Our target is a cupin domain-containing protein from Oscillatoriaceae, with this sequence: MNKSKINLGLEELKKEWEQKGFKCEIYQTNSVESWSNPGHKTDEFIILIEGEMEIYFQGQTYYPPIGEIFKIPAKVPHKTRYGNSTCLYWIYAFDWQWNEDGVGIEEGKIRSPKVKSGASHICKKVP

We start from this minibinder: SRAMRRFEELLERISEEQAAKVRKFMRVFLRHRAKFRANPDAFSELFGQLQHFMMRKGLSSSLYEELEEVFEEILRAQ

In silico complex, binder last:
């Protein structure tokens, strides 16, 4: 899939998911990456575009097919492995929102920033 | 401390902008260390957020693992 189509797909996902409090971004690797996450408060969704990935949780290993939305359930510890040159849409709601006073993310709180900032924005001027 | 020296060494591998954000995670952790020690779920949430930040910024999973070890060492040291 060329970069123009990947960007158009991202904008369509944003239309659906941002009103629900989710961020939509492209995650891309240049090497094999392996992550271990102890779980997070909200569901996470991925859509593999290119390459390959593995997701392990609850005793099962999954190999999401290209183009199919895959849910990583809230509060479930999981491990992910991404092949080199892997590209996916990443739909998530967990974010760092700790202020200087150390108030952590509260359960059920949806991120609602007054000034929008995303990976697709190279300009810091946001309404 | 030895853990904090290691922390700063790890931050030399990334940009100053990225390092500033990771230092914010460390400041939050240090300010509320007793809370994180008493509540493993809160500690897991902090690390989930750090991992998410590092993935979003294209930082390596190996660097994340090294940072996790530093935070855990500090958590245990008192």
């Amino acid at each position: 899939m060329n970069k123009s189509k990947i960007n158009l797909g991202l904008e369509e996902l944003k239309k659906e998911w941002e009103q629900k409090g989710f961020k939509c971004e492209i995650y891309q690797t240049n090497s094999v990456e392996s992550w271990s996450n102890p779980g997070h408060k909200t569901d996470e969704f991925i859509i593999l575009i290119e390459g390959e990935m593995e997701i392990y949780f609850q005793g099962q290993t999954y190999y999401p097919p290209i183009g199919e939305i895959f849910k990583i359930p809230a509060k479930v510890p999981h491990k992910t492995r991404y092949g080199n040159s892997t590209c996916l849409y990443w739909i998530y709601a967990f974010d760092w929102q700790w202020n200087e006073d150390g108030v952590g993310i509260e359960e059920g709180k949806i991120r609602s920033p007054k000034v929008k900032s995303g990976a697709s924005h190279i300009c810091k001027k946001v309404p | 401390s030895r853990a904090m020296r290691r922390f700063e060494e790890l931050l030399e591998r990334i940009s100053e902008e990225q390092a500033a954000k990771v230092r914010k995670f460390m400041r939050v952790f240090l300010r509320h260390r007793a809370k994180f020690r008493a509540n493993p779920d809160a500690f897991s949430e902090l690390f989930g957020q750090l991992q998410h930040f590092m993935m979003r910024k294209g930082l390596s999973s190996s660097l994340y693992e090294e940072l996790e070890e530093v935070f855990e060492e500090i958590l245990r040291a008192q």

Every structure and outcome here is computed from predicted complexes, and none is measured.

Round one scores p.Glu17Gln + p.Glu68Lys, and the predicted verdict is beneficial. Binder position 17, on helix 2, has no steady target contact either way. On helix 4, Lys68 hydrogen-bonds to the side chain and backbone of target Ser36, which glutamate did not. Binder Glu65 also gains a bond to that backbone, and binder Phe47 settles against target Pro38. The long, hydrogen-donating lysine is a plausible contributor, but neither substitution is tested alone. Both go forward in the current lead.

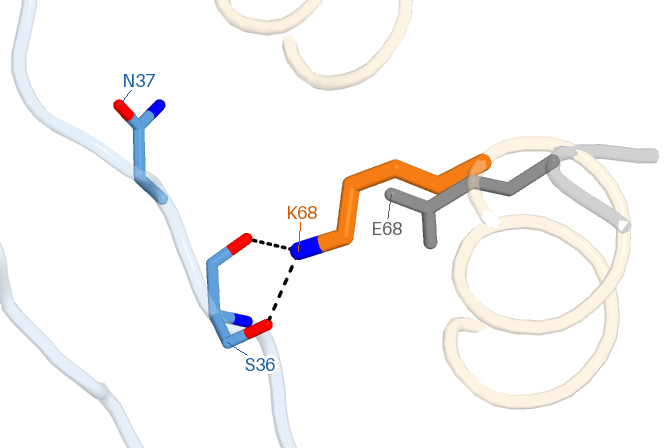
Here is p.Glu68Lys beside target Ser36 and Asn37, with the old side chain gray, the new one orange and the target blue. Throughout, dashed lines are the polar contacts of just the one model drawn; only those that persist from model to model count as bonds in the text.

Round two is p.Ser61Pro, and its predicted outcome is a less stable complex. Binder Ser61, on helix 4, hydrogen-bonds to target Glu33 and the backbone of target Ser34. Proline still touches target Ser34 and Trp35, but it has neither a hydroxyl nor a backbone NH, which probably explains why those bonds vanish. The helix also loses its bonds to the target's Ser36 backbone.

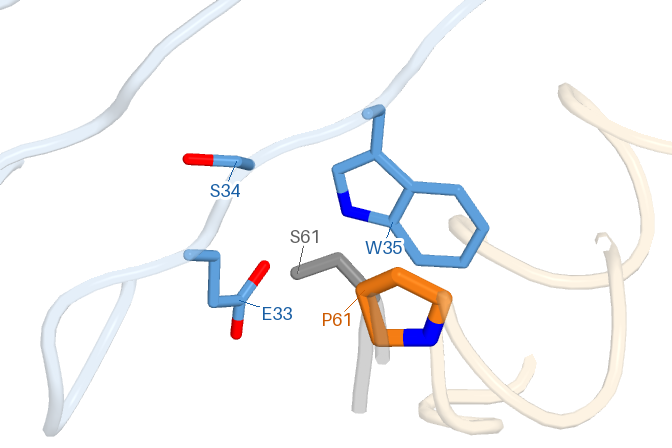
We see p.Ser61Pro with target Glu33, Ser34 and Trp35.

With p.Tyr64Gln + p.Glu65Tyr included in round three, the binder is expected to fall far below the current lead. Binder Tyr64 lies against target Trp35, and both original residues hydrogen-bond to the target's Ser36 backbone. The variant cannot be placed reliably, so lost aromatic packing is only a possible cause.

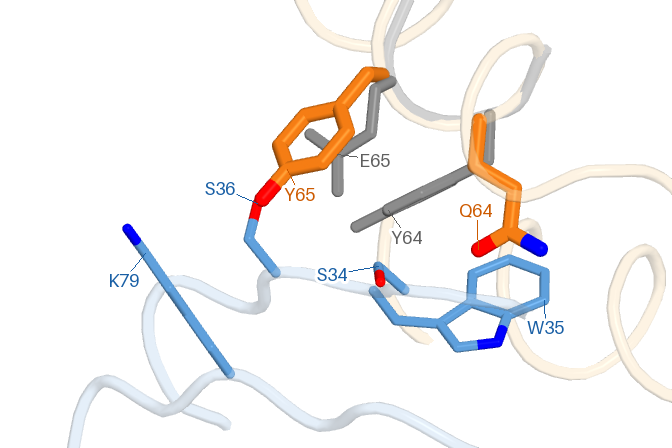
This overlays p.Tyr64Gln + p.Glu65Tyr on the current lead's pose, near target Trp35 and Ser36.

Introduced in round four, p.Gln49Arg + p.Glu65Ala is a large setback for predicted binding. Binder Gln49, on helix 3, only grazes the target loop around Phe94 and Trp98. Arginine might crowd that loop, and alanine lacks the carboxylate that binder Glu65 offers target Ser36, but no dependable binding arrangement emerges to check either idea.

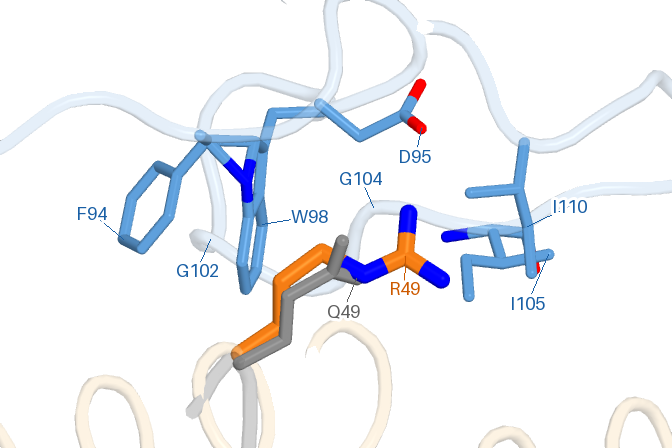
Here p.Gln49Arg is superimposed on the current lead, beside target Phe94, Asp95 and Trp98.

Round five scores p.Phe25Leu + p.Tyr64Ile, and the computed verdict is strongly detrimental. Binder Phe25, on helix 2, rests on target Trp98, as binder Tyr64 does on target Trp35. The variant's placement is uncertain. Both replacements are hydrophobic, so ring shape may matter at one or both sites.

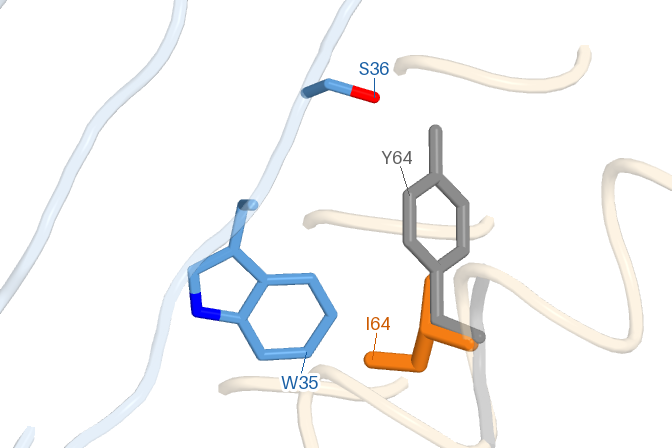
This overlay shows p.Tyr64Ile against target Trp35 and Ser36.

Round six is p.Glu45Tyr, which is predicted to destabilize the complex. Binder Glu45, on helix 3, leans on target His40 and hydrogen-bonds to the backbone of target Lys41. Tyrosine keeps neither contact and merely brushes target Pro38, Asp95 and Gly104. The binder shifts, and its Phe47 leaves target Pro38.

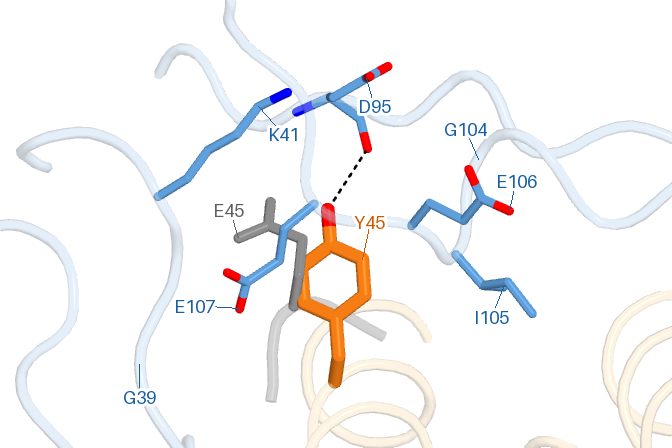
We see p.Glu45Tyr among target Lys41, Asp95 and Gly104.

As long as it carries round seven's p.Glu45Leu, the binder is expected to trail the current lead badly. Leucine only skims target Gly39 and Glu107, and binder Glu65 and Lys68 release the target's Ser36 backbone. New contacts from binder Arg31 and His32 to target Glu100 and Gly102 do not compensate. Position 45 seems to need glutamate's hydrogen-bond acceptor more than hydrophobic bulk.

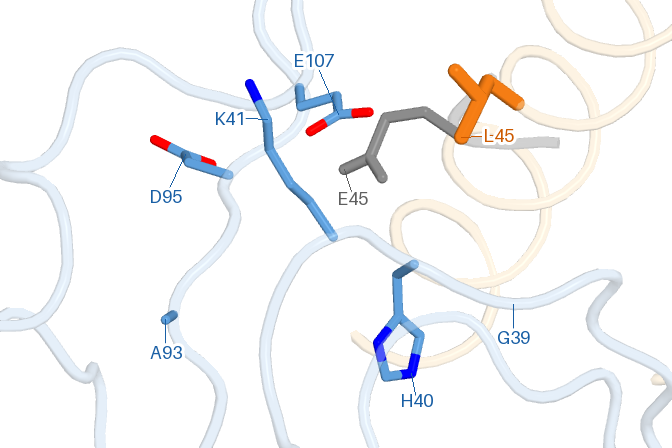
Here is p.Glu45Leu near target Gly39, His40, Lys41 and Glu107.

In round eight, p.His32Phe + p.Phe53Ser is a major setback for modelled binding. Neither binder residue, on helices 2 and 3 respectively, steadily touches the target in the current lead, yet the variant has no convincing placement. The contacts do not explain this result.

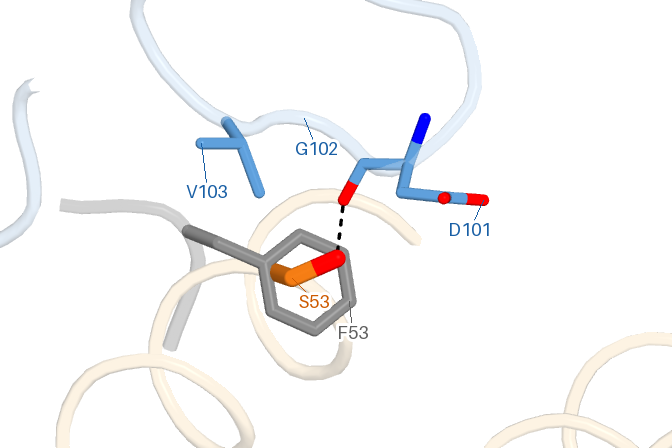
This view shows p.Phe53Ser with target Asp101, Gly102 and Val103.

Round nine scores p.Arg31Glu + p.Met55Ala, with a strongly detrimental prediction. Binder position 31 makes no steady contact with either charge. Binder Met55, on helix 3, nestles against target Tyr27, Trp35 and Trp90. Alanine touches the same rings but probably fills the space poorly, and binder Arg56 loses contact with target Trp90. The charge reversal may also contribute.

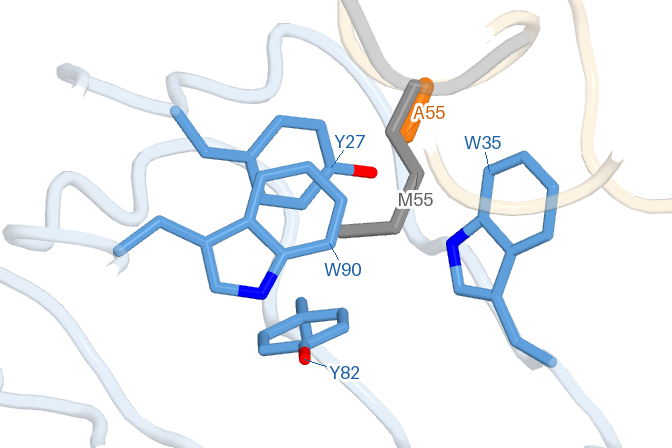
We see p.Met55Ala facing target Tyr27, Trp35, Tyr82 and Trp90.

Round ten is p.Met55Thr alone, and its computed outcome is a greatly destabilized complex. No reliable arrangement emerges. Short, branched and polar, threonine is presumably a poor substitute for a flexible methionine among those aromatic rings.

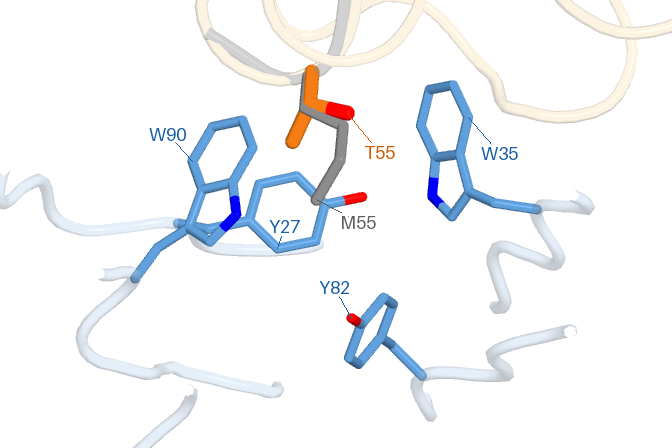
This overlay places p.Met55Thr beside target Tyr27, Trp35 and Trp90.

With p.Phe25Gln + p.Tyr64Lys in round eleven, the binder is predicted to underperform the current lead by a wide margin. The rings that meet target Trp98 and Trp35 give way to flexible polar chains, and the docking becomes uncertain. As in round five, at least one ring appears important.

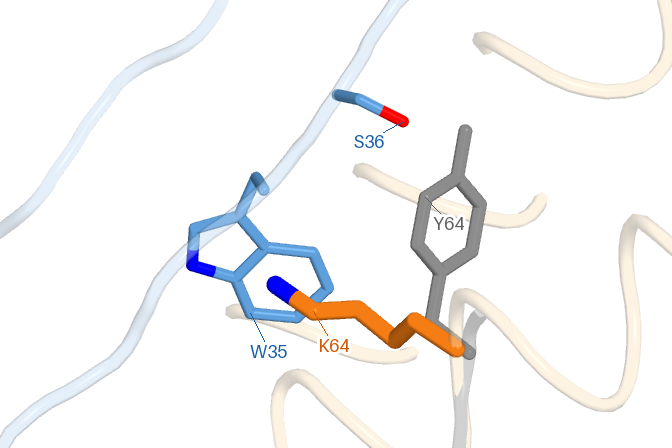
Here p.Tyr64Lys is laid onto the current lead's pose, by target Trp35 and Ser36.

Introduced in round twelve, p.His52Arg + p.Met55Arg is a severe setback for predicted binding. Binder His52, on helix 3, hydrogen-bonds to target Glu44 and sits against target Trp90, Tyr92 and Phe94. The variant finds no trustworthy fit, perhaps because long, charged side chains are hard to bury on this aromatic surface.

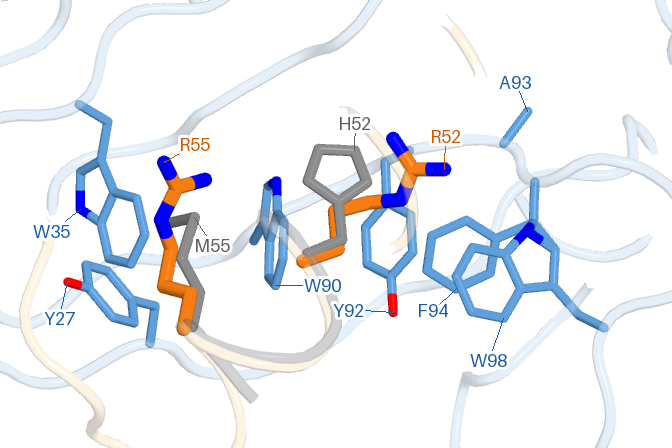
This overlay shows p.His52Arg + p.Met55Arg among target Tyr27, Trp35, Trp90, Tyr92 and Phe94.

Round thirteen scores p.Phe53Tyr + p.Met55Phe, and the predicted verdict is detrimental. Binder position 53 still has no steady target contact. Binder Phe55 keeps methionine's partners and adds target Tyr82, while binder Lys68 loses its bond to the target's Ser36 backbone. A rigid ring may fit less well despite touching more, though either substitution could be responsible.

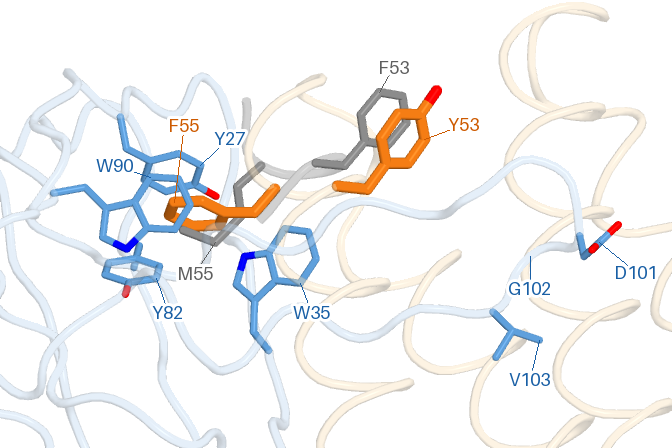
We see p.Phe53Tyr + p.Met55Phe with target Tyr27, Trp35, Tyr82 and Trp90.

Round fourteen is p.Phe47Leu, which is predicted to stabilize the complex. On helix 3, leucine gives up phenylalanine's contact with target Pro38. The binder shifts, bringing its Gln49 against target Phe94, while its Lys68 lets go of the target's Ser36 backbone but holds that side chain. The smaller residue may let the helix seat better, although the contacts alone do not settle this. The substitution joins the current lead.

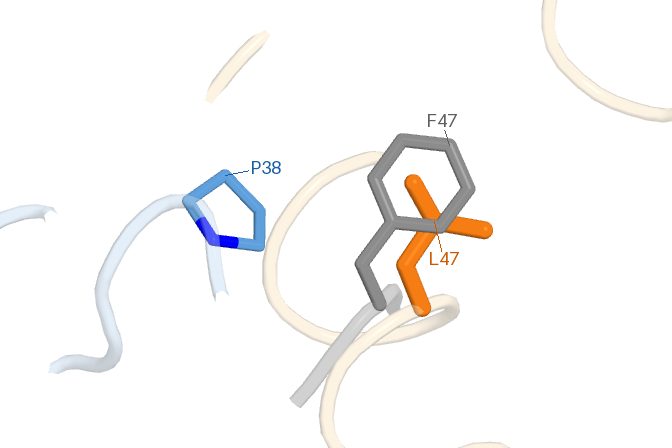
Here is p.Phe47Leu next to target Pro38.

With p.Arg31Lys + p.Glu45Lys in round fifteen, the binder is expected to lag far behind this new lead. Binder position 31 remains without a steady partner. Lysine at 45 removes a like-charge pairing with target Asp95, but loses target His40 and Lys41 and only grazes target Trp96. The binder moves: its Phe25 meets target Trp98, but its Gln49 leaves target Phe94, and helix 4 loses bonds to the target's Ser36 backbone. Glutamate's contacts seem to outweigh any repulsion.

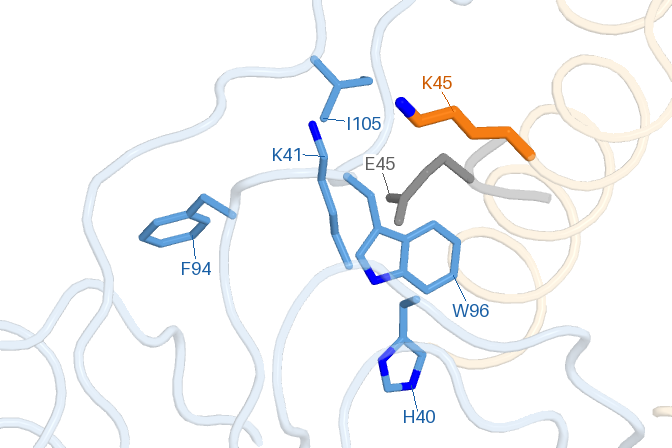
This view shows p.Glu45Lys near target His40, Lys41 and Trp96.

In round sixteen, p.Lys68Arg is a large setback for computed binding. Arginine keeps the charge but loses the hydrogen bond to target Ser36, and binder Tyr64 and Glu65 also lose bonds to that residue. The size and geometry of lysine's tip apparently matter beyond its charge.

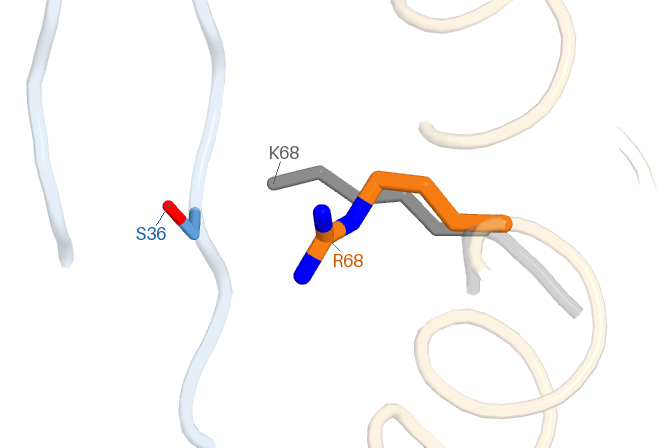
We see p.Lys68Arg beside target Ser36.

Round seventeen scores p.His52Tyr + p.Met55Leu, and the modelled verdict is strongly detrimental. The original pair covers the target's aromatic patch around Trp90, whereas the variant has no secure placement. Tyrosine's extra length or leucine's branching may spoil a close fit.

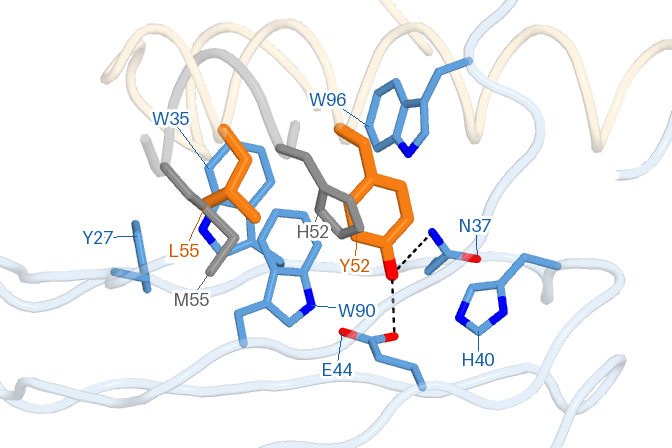
Here is p.His52Tyr + p.Met55Leu with target Tyr27, Trp35, Glu44 and Trp90.

Round eighteen is p.Met55Trp + p.Ser61Lys, and its predicted outcome is a much less stable complex. Tryptophan may overfill the space by target Tyr27, Trp35 and Trp90, and lysine is unlikely to reproduce serine's close bonds to target Glu33 and Ser34. Without a reliable arrangement, both remain conjectures.

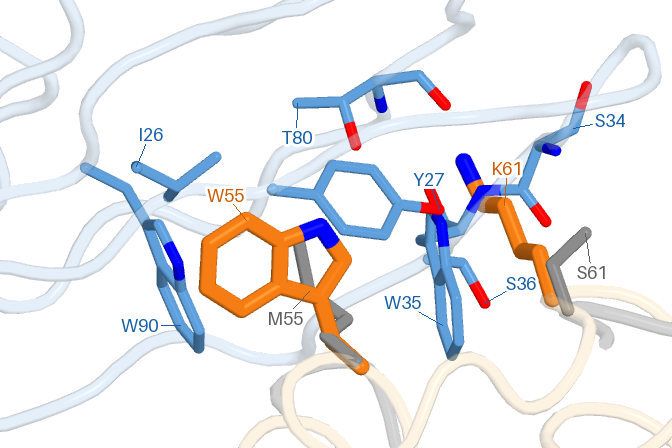
This overlay places p.Met55Trp + p.Ser61Lys near target Tyr27, Ser34, Trp35 and Trp90.

The best design overall therefore comes from round fourteen. It carries p.Glu17Gln + p.Phe47Leu + p.Glu68Lys and is predicted to bind far better than the start, with a confidently modelled interface.

Its sequence is: SRAMRRFEELLERISEQQAAKVRKFMRVFLRHRAKFRANPDAFSELLGQLQHFMMRKGLSSSLYEELKEVFEEILRAQ

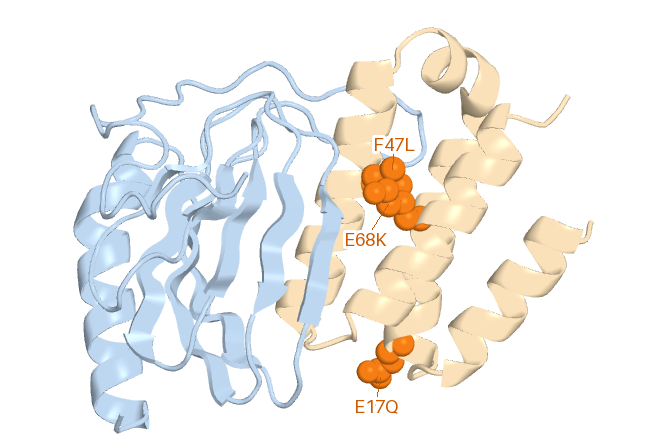
The whole complex shows the target in pale blue and the binder in pale orange, with side chains that differ from the start as orange spheres.

So what does this target want? At the center, the predictions favor a close fit from binder helix 3: flexible, hydrophobic Met55 against target Tyr27, Trp35 and Trp90, and the compact ring of His52 against target Trp90, Tyr92 and Phe94. Nearby, they favor binder Glu45 for bonding to the target's Lys41 backbone, and leucine over phenylalanine at 47. Binder Gln49 reaches target Phe94 and Trp96. Binder Gln51 and Met54 flank target Trp35, and binder Arg56 forms a salt bridge with target Glu25, though these last positions are never varied.

On binder helix 4, the predictions favor hydrogen bonds along the target strand from Glu33 to Ser36, supplied by a small Ser61, an aromatic Tyr64 that also covers target Trp35, an acidic Glu65 and specifically lysine at 68. They argue against proline at 61, arginine at 68, replacing Glu45, and shortening Met55. With less certainty, since those substitutions come in pairs, they also discourage bulk or charge at 52 and 55, and removing the rings at 25 and 64.